The target is the nucleoid-associated protein HIJ39_19375, or possibly one domain of it. Its site consists of two helical stretches rich in methionine and glutamine, together with loops at both ends of the chain. Every structure and binding outcome described here comes from computation, not measurement.

The target sequence is: MSFNPQNMQKMMKQVQKMQEDMARVQEELKDERVEAEAGGVVKTVFNGHGEIQSITIQKEAVDPEDVEMLQDLVLAAVREGQAKAQQLAQDRMGQVTNNMRIPGMPGLF

The starting minibinder, two helices joined by a loop, is: NNLSKGEKKMKEQYKIYAEKFKSNLKYVRDFLKKQGKSPKTKKMIKKVDRQIEALEKELEALE

Predicted structure:
Amino acid sequence: MSFNPQNMQKMMKQVQKMQEDMARVQEELKDERVEAEAGGVVKTVFNGHGEIQSITIQKEAVDPEDVEMLQDLVLAAVREGQAKAQQLAQDRMGQVTNNMRIPGMPGLF
Amino acid sequence: NNLSKGEKKMKEQYKIYAEKFKSNLKYVRDFLKKQGKSPKTKKMIKKVDRQIEALEKELEALE
């Protein structure tokens, strides 16, 4: 029964939908934006592919006598932004498989 | 196991689509792995691996 005409058509549709959804997710992630900040004074923005788009640093964060504090704030904002972008990408790509069934195996979840 | 000519053709076509489906699932799995290994992501990967295994068993049964 696994290769009857109905299961064939179902398989074809799922393959097509999955390919379309994968391509759509890849394109949508380019336009997604996630923000992170550290100490209220350093802000980073990443897209859904984990590419950093901007860093904003407030004057209050810049102390020539304490460069290590600025470095730590930037690092924290970058790490959080990367993590948020990773989570977004995982959630969006993971959704591609959520409603899929293998034709001929109705009990598999 | 005396499949007709038409049944052999449909079986072969089904195998082709099942292989494409498996390839798509492997793409998603690889994408998830590249992003990181959180507990949530590990569960997603495990679910996809089970789907791949089920397809491999289905393909093997068609031999």

Each round alters the best design so far, called the incumbent. Target residues are always identified as such; all others belong to the binder.

What does F21Y+T41I+A54K do to predicted affinity? F21, in the first helix, nestles among target M11, V15, M18, M100 and I102. In the second helix, T41 hydrogen-bonds to target Q90 and A54 grazes the target's C-terminal loop.

The changes are predicted to reduce it. Y21 gains target Q14 but loses target M11 and M100, I41 cannot make the side-chain hydrogen bond, and K54 finds no steady partner. A hydroxyl may suit this greasy pocket poorly, though no change is tested alone.

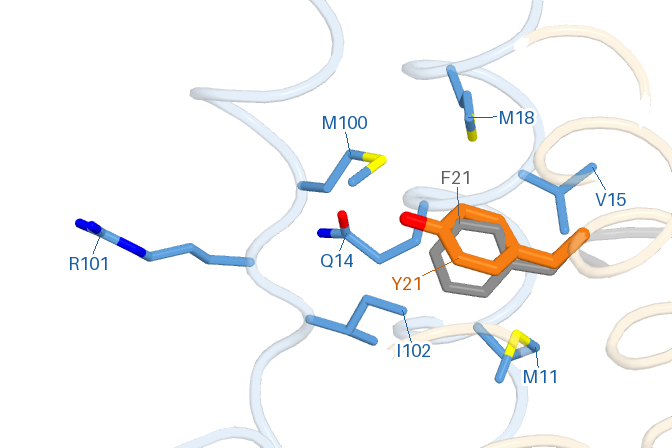
F21Y near target M11, V15, M18 and M100, with the old side chain gray, the new one orange and target residues blue. Here and below, any dashes link polar atoms that lie close in one sampled model; the text follows the consensus of the predictions, so the two can differ.

Is modelled binding lower or higher after N24D, where the first-helix asparagine rests against target M18 and M22?

Neither; it is predicted to be essentially the same, and N24 stays. Aspartate touches both methionines too, suggesting that its similar shape matters more here than its charge.

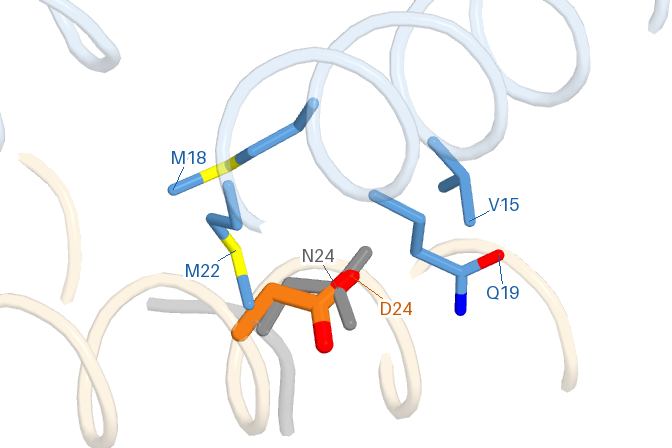
N24D beside target M18 and M22.

After Y27L+L55R+E58D, does computed binding go down? Y27, in the first helix, touches target M22 and hydrogen-bonds to target Q26. In the second, L55 meets target I102 and E58 hydrogen-bonds to target S2.

Yes, predicted binding falls sharply. The binder has no reliable placement, so its new contacts are unknown. One plausible cost is putting charged arginine where leucine meets a hydrophobic partner.

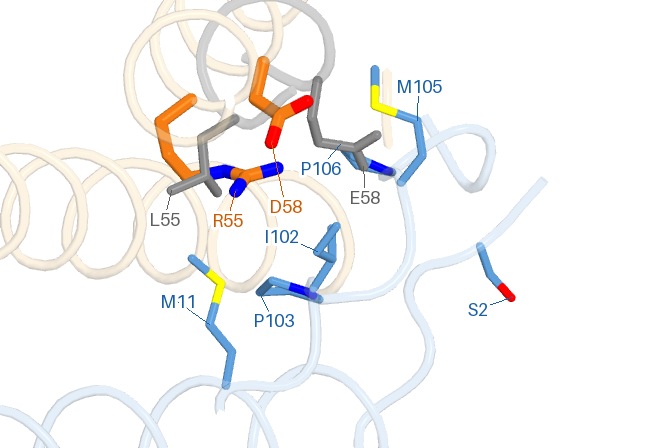
E58D and L55R with target S2, I102 and M105.

Is the V28G variant predicted to bind less or more avidly than the incumbent? V28, in the first helix, sits between the target's helices, touching its M18, M22, M93 and T97.

Less avidly, by prediction. Glycine only grazes target M22, M93 and T97. Removing the side chain probably leaves a hollow and may also loosen the binder's helix.

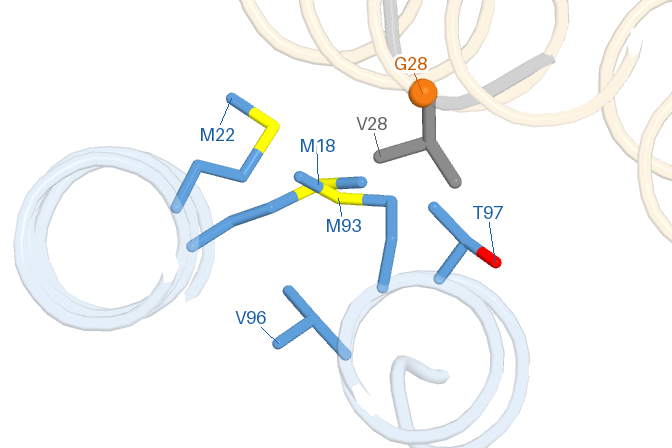
V28G among target M18, M22, M93 and T97.

What does K11W+Q35V+G36H do to expected affinity? K11, in the first helix, lies against target F3, while the backbones of loop residues Q35 and G36 hydrogen-bond to target Q86 and Q90, respectively.

It greatly reduces predicted affinity, leaving no trustworthy arrangement of the complex. The loop may need a backbone shape that valine or histidine resists, but the bulky tryptophan could also be responsible.

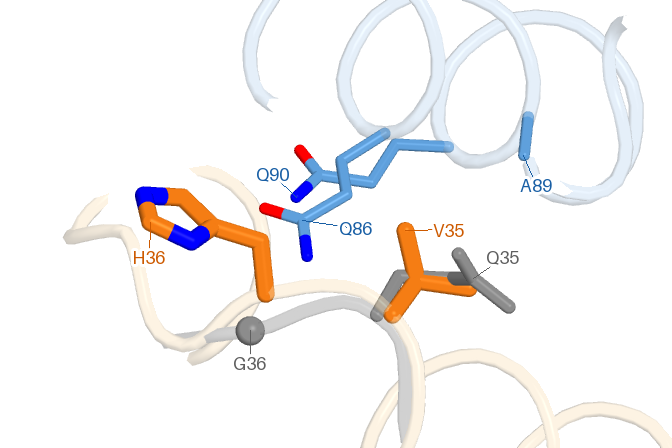
Q35V and G36H near target Q86, A89 and Q90.

Is computed binding lower or higher after L25M+Y27F+E58A? L25, in the first helix, touches target M18; Y27 and E58 hydrogen-bond to target Q26 and S2.

Lower, in the prediction. M25 extends to target T97 and F27 still meets target M22, but both hydrogen bonds disappear. Those losses may outweigh whatever the methionine adds.

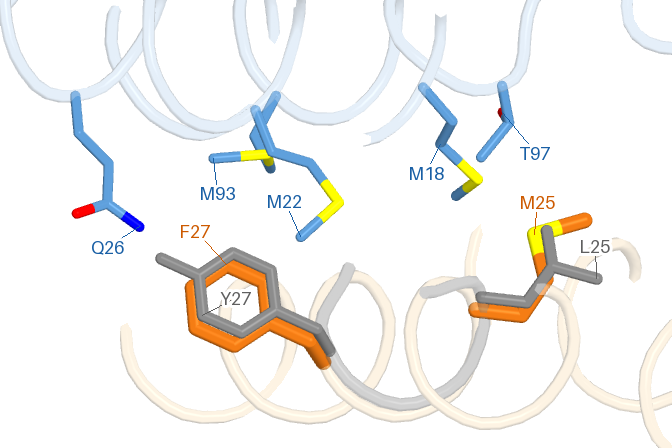
Y27F and L25M with target M18, M22, Q26 and T97.

Is M44Y+Q51M expected to bind less or more avidly than the incumbent, still the starting design? Both second-helix residues make only glancing contact, M44 with target Q90, D91 and G94, and Q51 with target T97 and I102.

It is predicted to bind more avidly and becomes the incumbent. Y44 lies against target G94 and Q95, while M51 reaches target M100, I102 and F109. A ring can cover the surface a glycine leaves exposed, and methionine suits hydrophobic neighbours better than glutamine does, so either change could contribute.

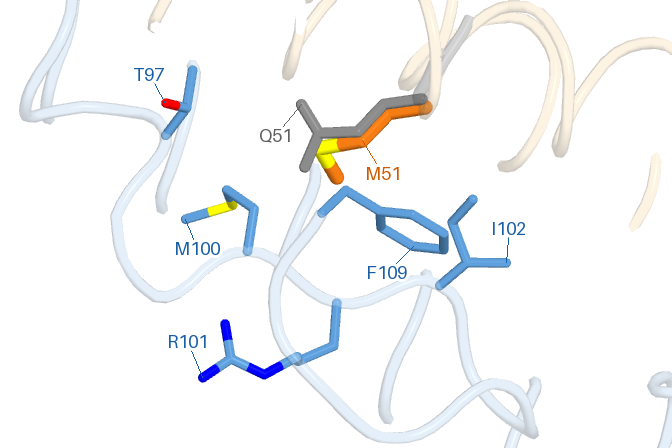
Q51M among target M100, I102 and F109.

After Y17F+F21L+R50G, does predicted binding go down? Y17, in the first helix, touches target M12 and V15; F21 touches target M11, V15, M18 and M100; and R50, in the second helix, leans on target F109.

Yes, computed binding goes down. F17 shifts to target M11 and M12, L21 loses target M18, and G50 has no steady contact. Smaller side chains probably fill the interface less fully, though their effects cannot be separated.

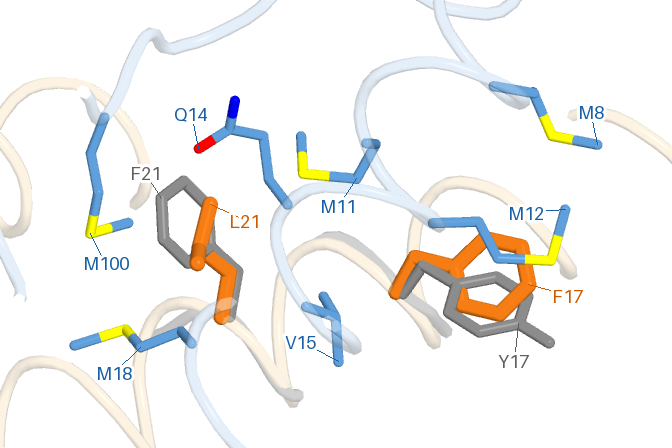
F21L and Y17F with target M11, M12, V15, M18 and M100.

What does L25F do to modelled affinity, given that the leucine touches target M18?

It raises predicted affinity and is carried forward. F25 keeps target M18 and adds target T97 and M100. This change stands alone, so it earns the credit: the larger ring apparently bridges the two stretches of the site.

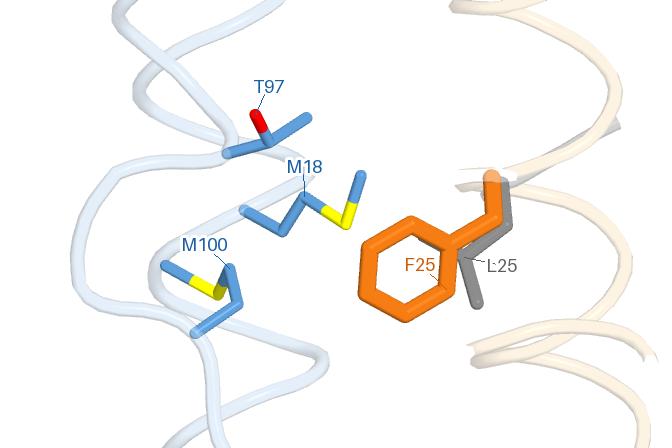
L25F beside target M18, T97 and M100.

Is predicted binding lower or higher after Y44N, which replaces the ring lying over target G94?

Lower, as modelled. N44 merely brushes target Q90. A short polar side chain seems unable to cover the patch around the glycine.

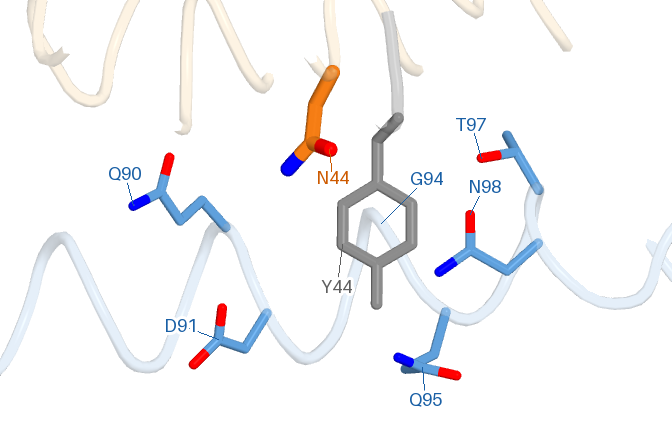
Y44N near target Q90, G94 and Q95.

After K40R, is binding expected to go down? K40, early in the second helix, forms a salt bridge with target D91.

No, predicted binding stays about level, and K40 remains. Arginine makes the same salt bridge, so either positive side chain appears adequate.

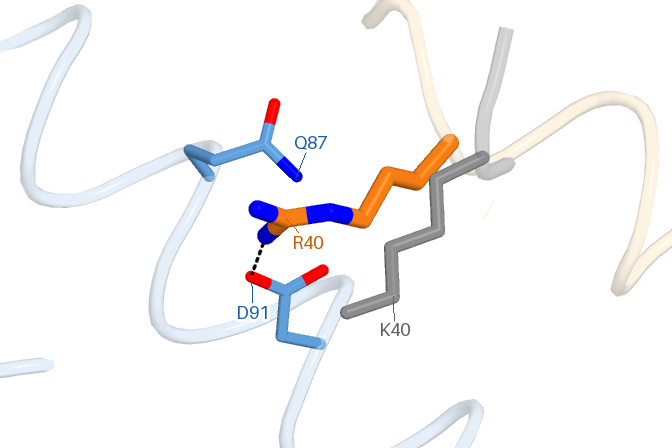
K40R with target Q87 and D91.

Is F21I+A54L predicted to bind less or more avidly than the incumbent? F21 now contacts target Q14, V15, M18, M100, R101 and I102, and A54 touches target L108.

Far less avidly, by prediction. I21 picks up target M11 but loses target Q14, M18 and R101, while L54 meets target G107 and L108. Isoleucine probably cannot span the pocket as the ring does, although extra bulk at position 54 may also cost something.

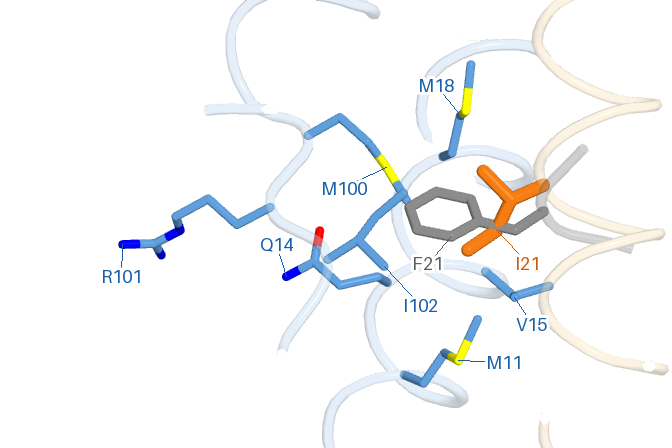
F21I among target M11, Q14, M18, M100 and R101.

What does Q35A+T41A+Y44F do to computed affinity? Q35 rests against target A89 and Q90, T41 hydrogen-bonds to target Q90, and Y44 covers target G94.

It reduces expected affinity. F44 still covers target G94, and A35 loses target A89 but gains a backbone hydrogen bond to target Q86. A41 touches target Q90 without bonding to it. That missing bond is a reasonable suspect, as with T41I, but neither round isolates it.

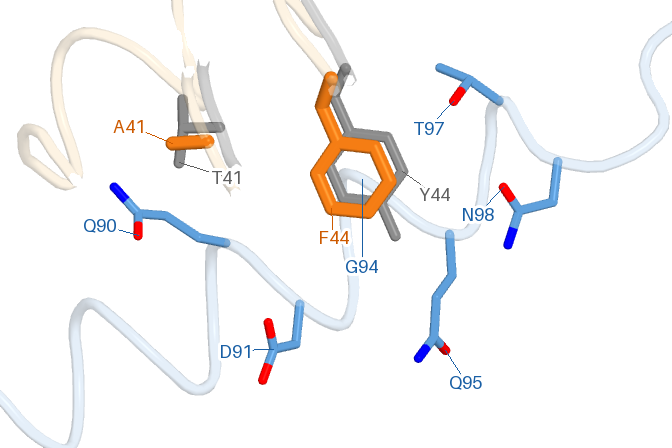
Y44F and T41A near target Q90 and G94.

Is modelled binding lower or higher after Y44M+M51Q? This restores two starting residues, replacing Y44 over target G94 and M51 against target M100, R101 and I102.

Predicted binding is much lower. M44 only skims target Q90 and G94, Q51 only skims target I102 and L108, and F21 loses target M100 and R101. The second helix seems to need at least one of the two replaced side chains to sit closely.

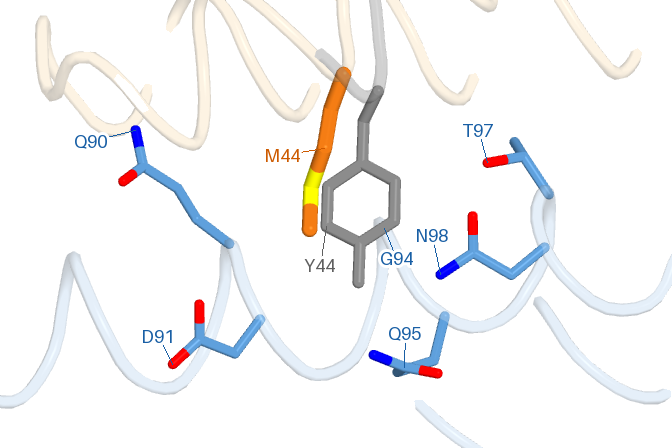
Y44M with target Q90, G94 and T97.

After Q35G+G36P+V48T, does computed binding go down? Q35 touches target A89 and Q90, the G36 backbone hydrogen-bonds to target Q90, and V48, in the second helix, scarcely reaches target T97.

No, predicted binding goes up instead, and all three changes enter the incumbent. T48 hydrogen-bonds to target T97, P36 preserves the backbone bond, and G35 makes little contact. New hydrogen bonds link S38 to target Q87 and the L32 backbone to target Q90, though N24 and K47 lose bonds to the target's backbone. Threonine's hydroxyl, a reshaped loop, or both may explain the gain.

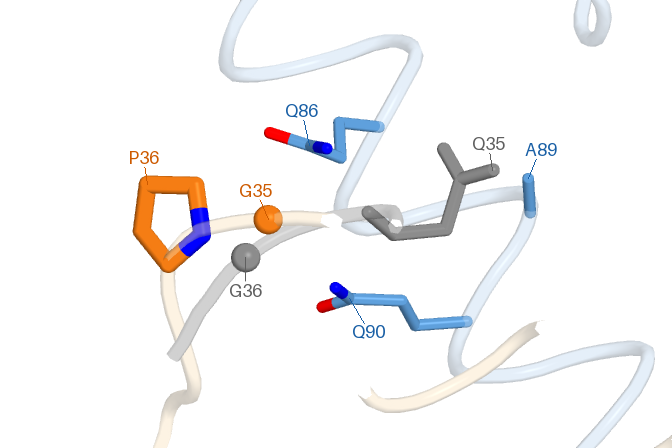
Q35G and G36P beside target Q86, A89 and Q90.

Is K40R+K47R expected to bind less or more avidly than the incumbent? K40 touches target D91. K47, also in the second helix, lies along target T97 and F109, hydrogen-bonding to target N98 and the target F109 backbone.

About equally avidly, as computed, so the lysines stay. R40 forms a salt bridge with target D91. R47 bonds to target N98 and the target M100 backbone but sits near positively charged target R101, so gains and repulsion may cancel.

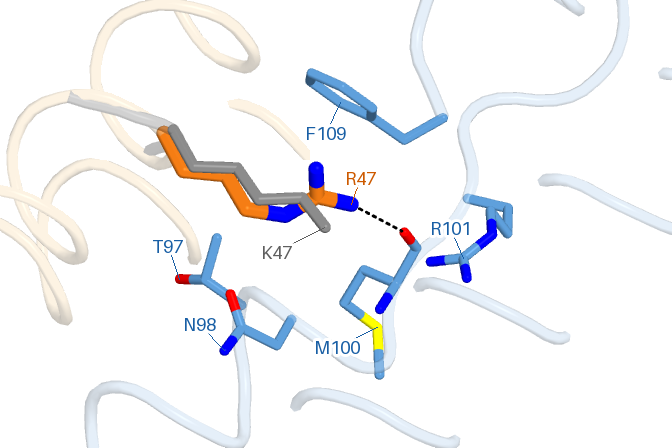
K47R with target N98, M100, R101 and F109.

What does F25V+A54I do to predicted affinity? F25 bridges target M18, T97 and M100, while A54 grazes target I102, M105 and L108.

It reduces modelled affinity steeply. V25 retains only target M18, and I54 presses against target I102 and M105. Losing the bridge is a likely cause, given the result of L25F, though crowding at position 54 remains possible.

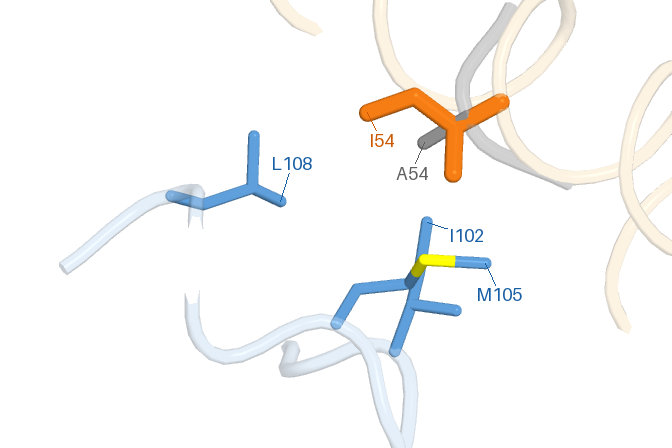
A54I near target I102, M105 and L108.

Is expected binding lower or higher after F25W+S38G? F25 spans target M18, T97 and M100, and loop residue S38 hydrogen-bonds to target Q87.

Neither; the prediction is essentially unchanged, and the incumbent stays. W25 reaches the same partners, while G38 loses the hydrogen bond. Position 25 appears to accept a larger ring, although opposing effects could be hidden in the pair.

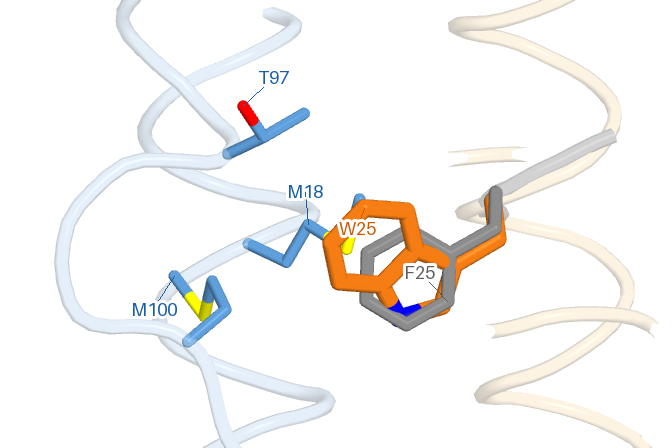
F25W among target M18, T97 and M100.

After P36G+Y44M, does modelled binding go down? The P36 backbone hydrogen-bonds to target Q90, and Y44 now touches target D91, G94, Q95 and N98.

No, predicted binding stays roughly level, and the incumbent is kept. The G36 backbone bonds to target Q86 and Q90, and M44 now sits firmly against target D91 and G94. Neither proline nor tyrosine seems essential in this setting, which suggests, without proving, that M51 matters more than Y44 in the earlier paired changes.

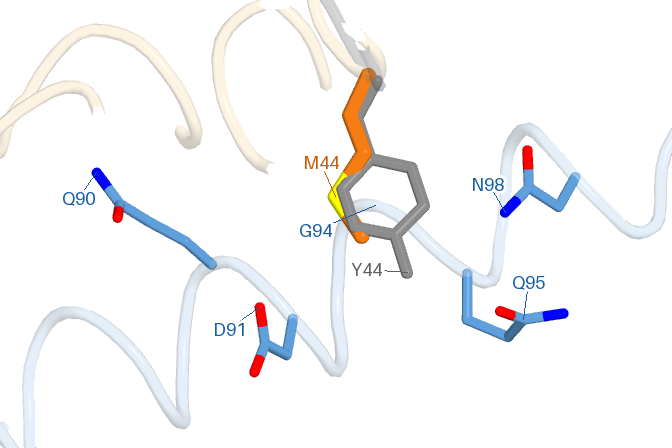
Y44M beside target D91, G94, Q95 and N98.

The best design overall carries L25F+Q35G+G36P+M44Y+V48T+Q51M. It is predicted to bind far better than the start, with a confidently modelled interface.

Its sequence is: NNLSKGEKKMKEQYKIYAEKFKSNFKYVRDFLKKGPKSPKTKKYIKKTDRMIEALEKELEALE

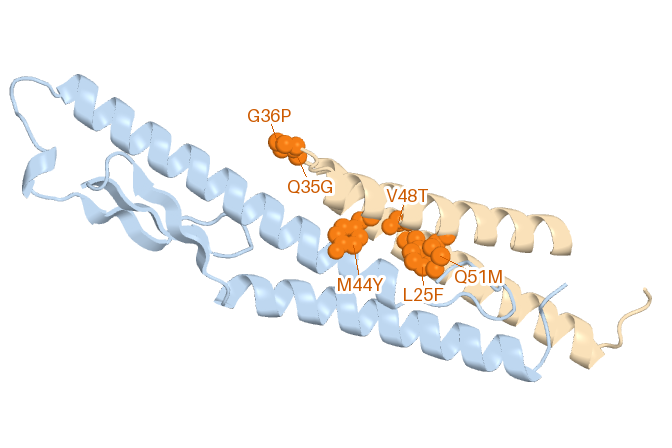
The final complex, with the target pale blue, the binder pale orange and side chains that differ from the start as orange spheres.

Against this target, the predictions favor a well-filled hydrophobic core. That means phenylalanine at binder position 21 among target M11, V15, M18, M100 and I102, a large aromatic at 25 bridging target M18, T97 and M100, and valine at 28 against target M22 and M93. On the second helix, they favor methionine at 51 against target M100 and I102, and tyrosine, or apparently methionine, at 44 over target G94.

Around that core, the favored design hydrogen-bonds through Y27 to target Q26, T41 and the loop backbone to target Q90, T48 to target T97, and E58 to target S2, although none of these bonds is tested alone. Lysine or arginine serves at 40 beside target D91.

The predictions argue most directly against glycine at 28 and asparagine at 44. On evidence from combined changes, they also discourage replacing F21, shrinking 25 to valine, returning 51 to glutamine, enlarging A54, putting a charge at 55, and placing valine and histidine at loop positions 35 and 36.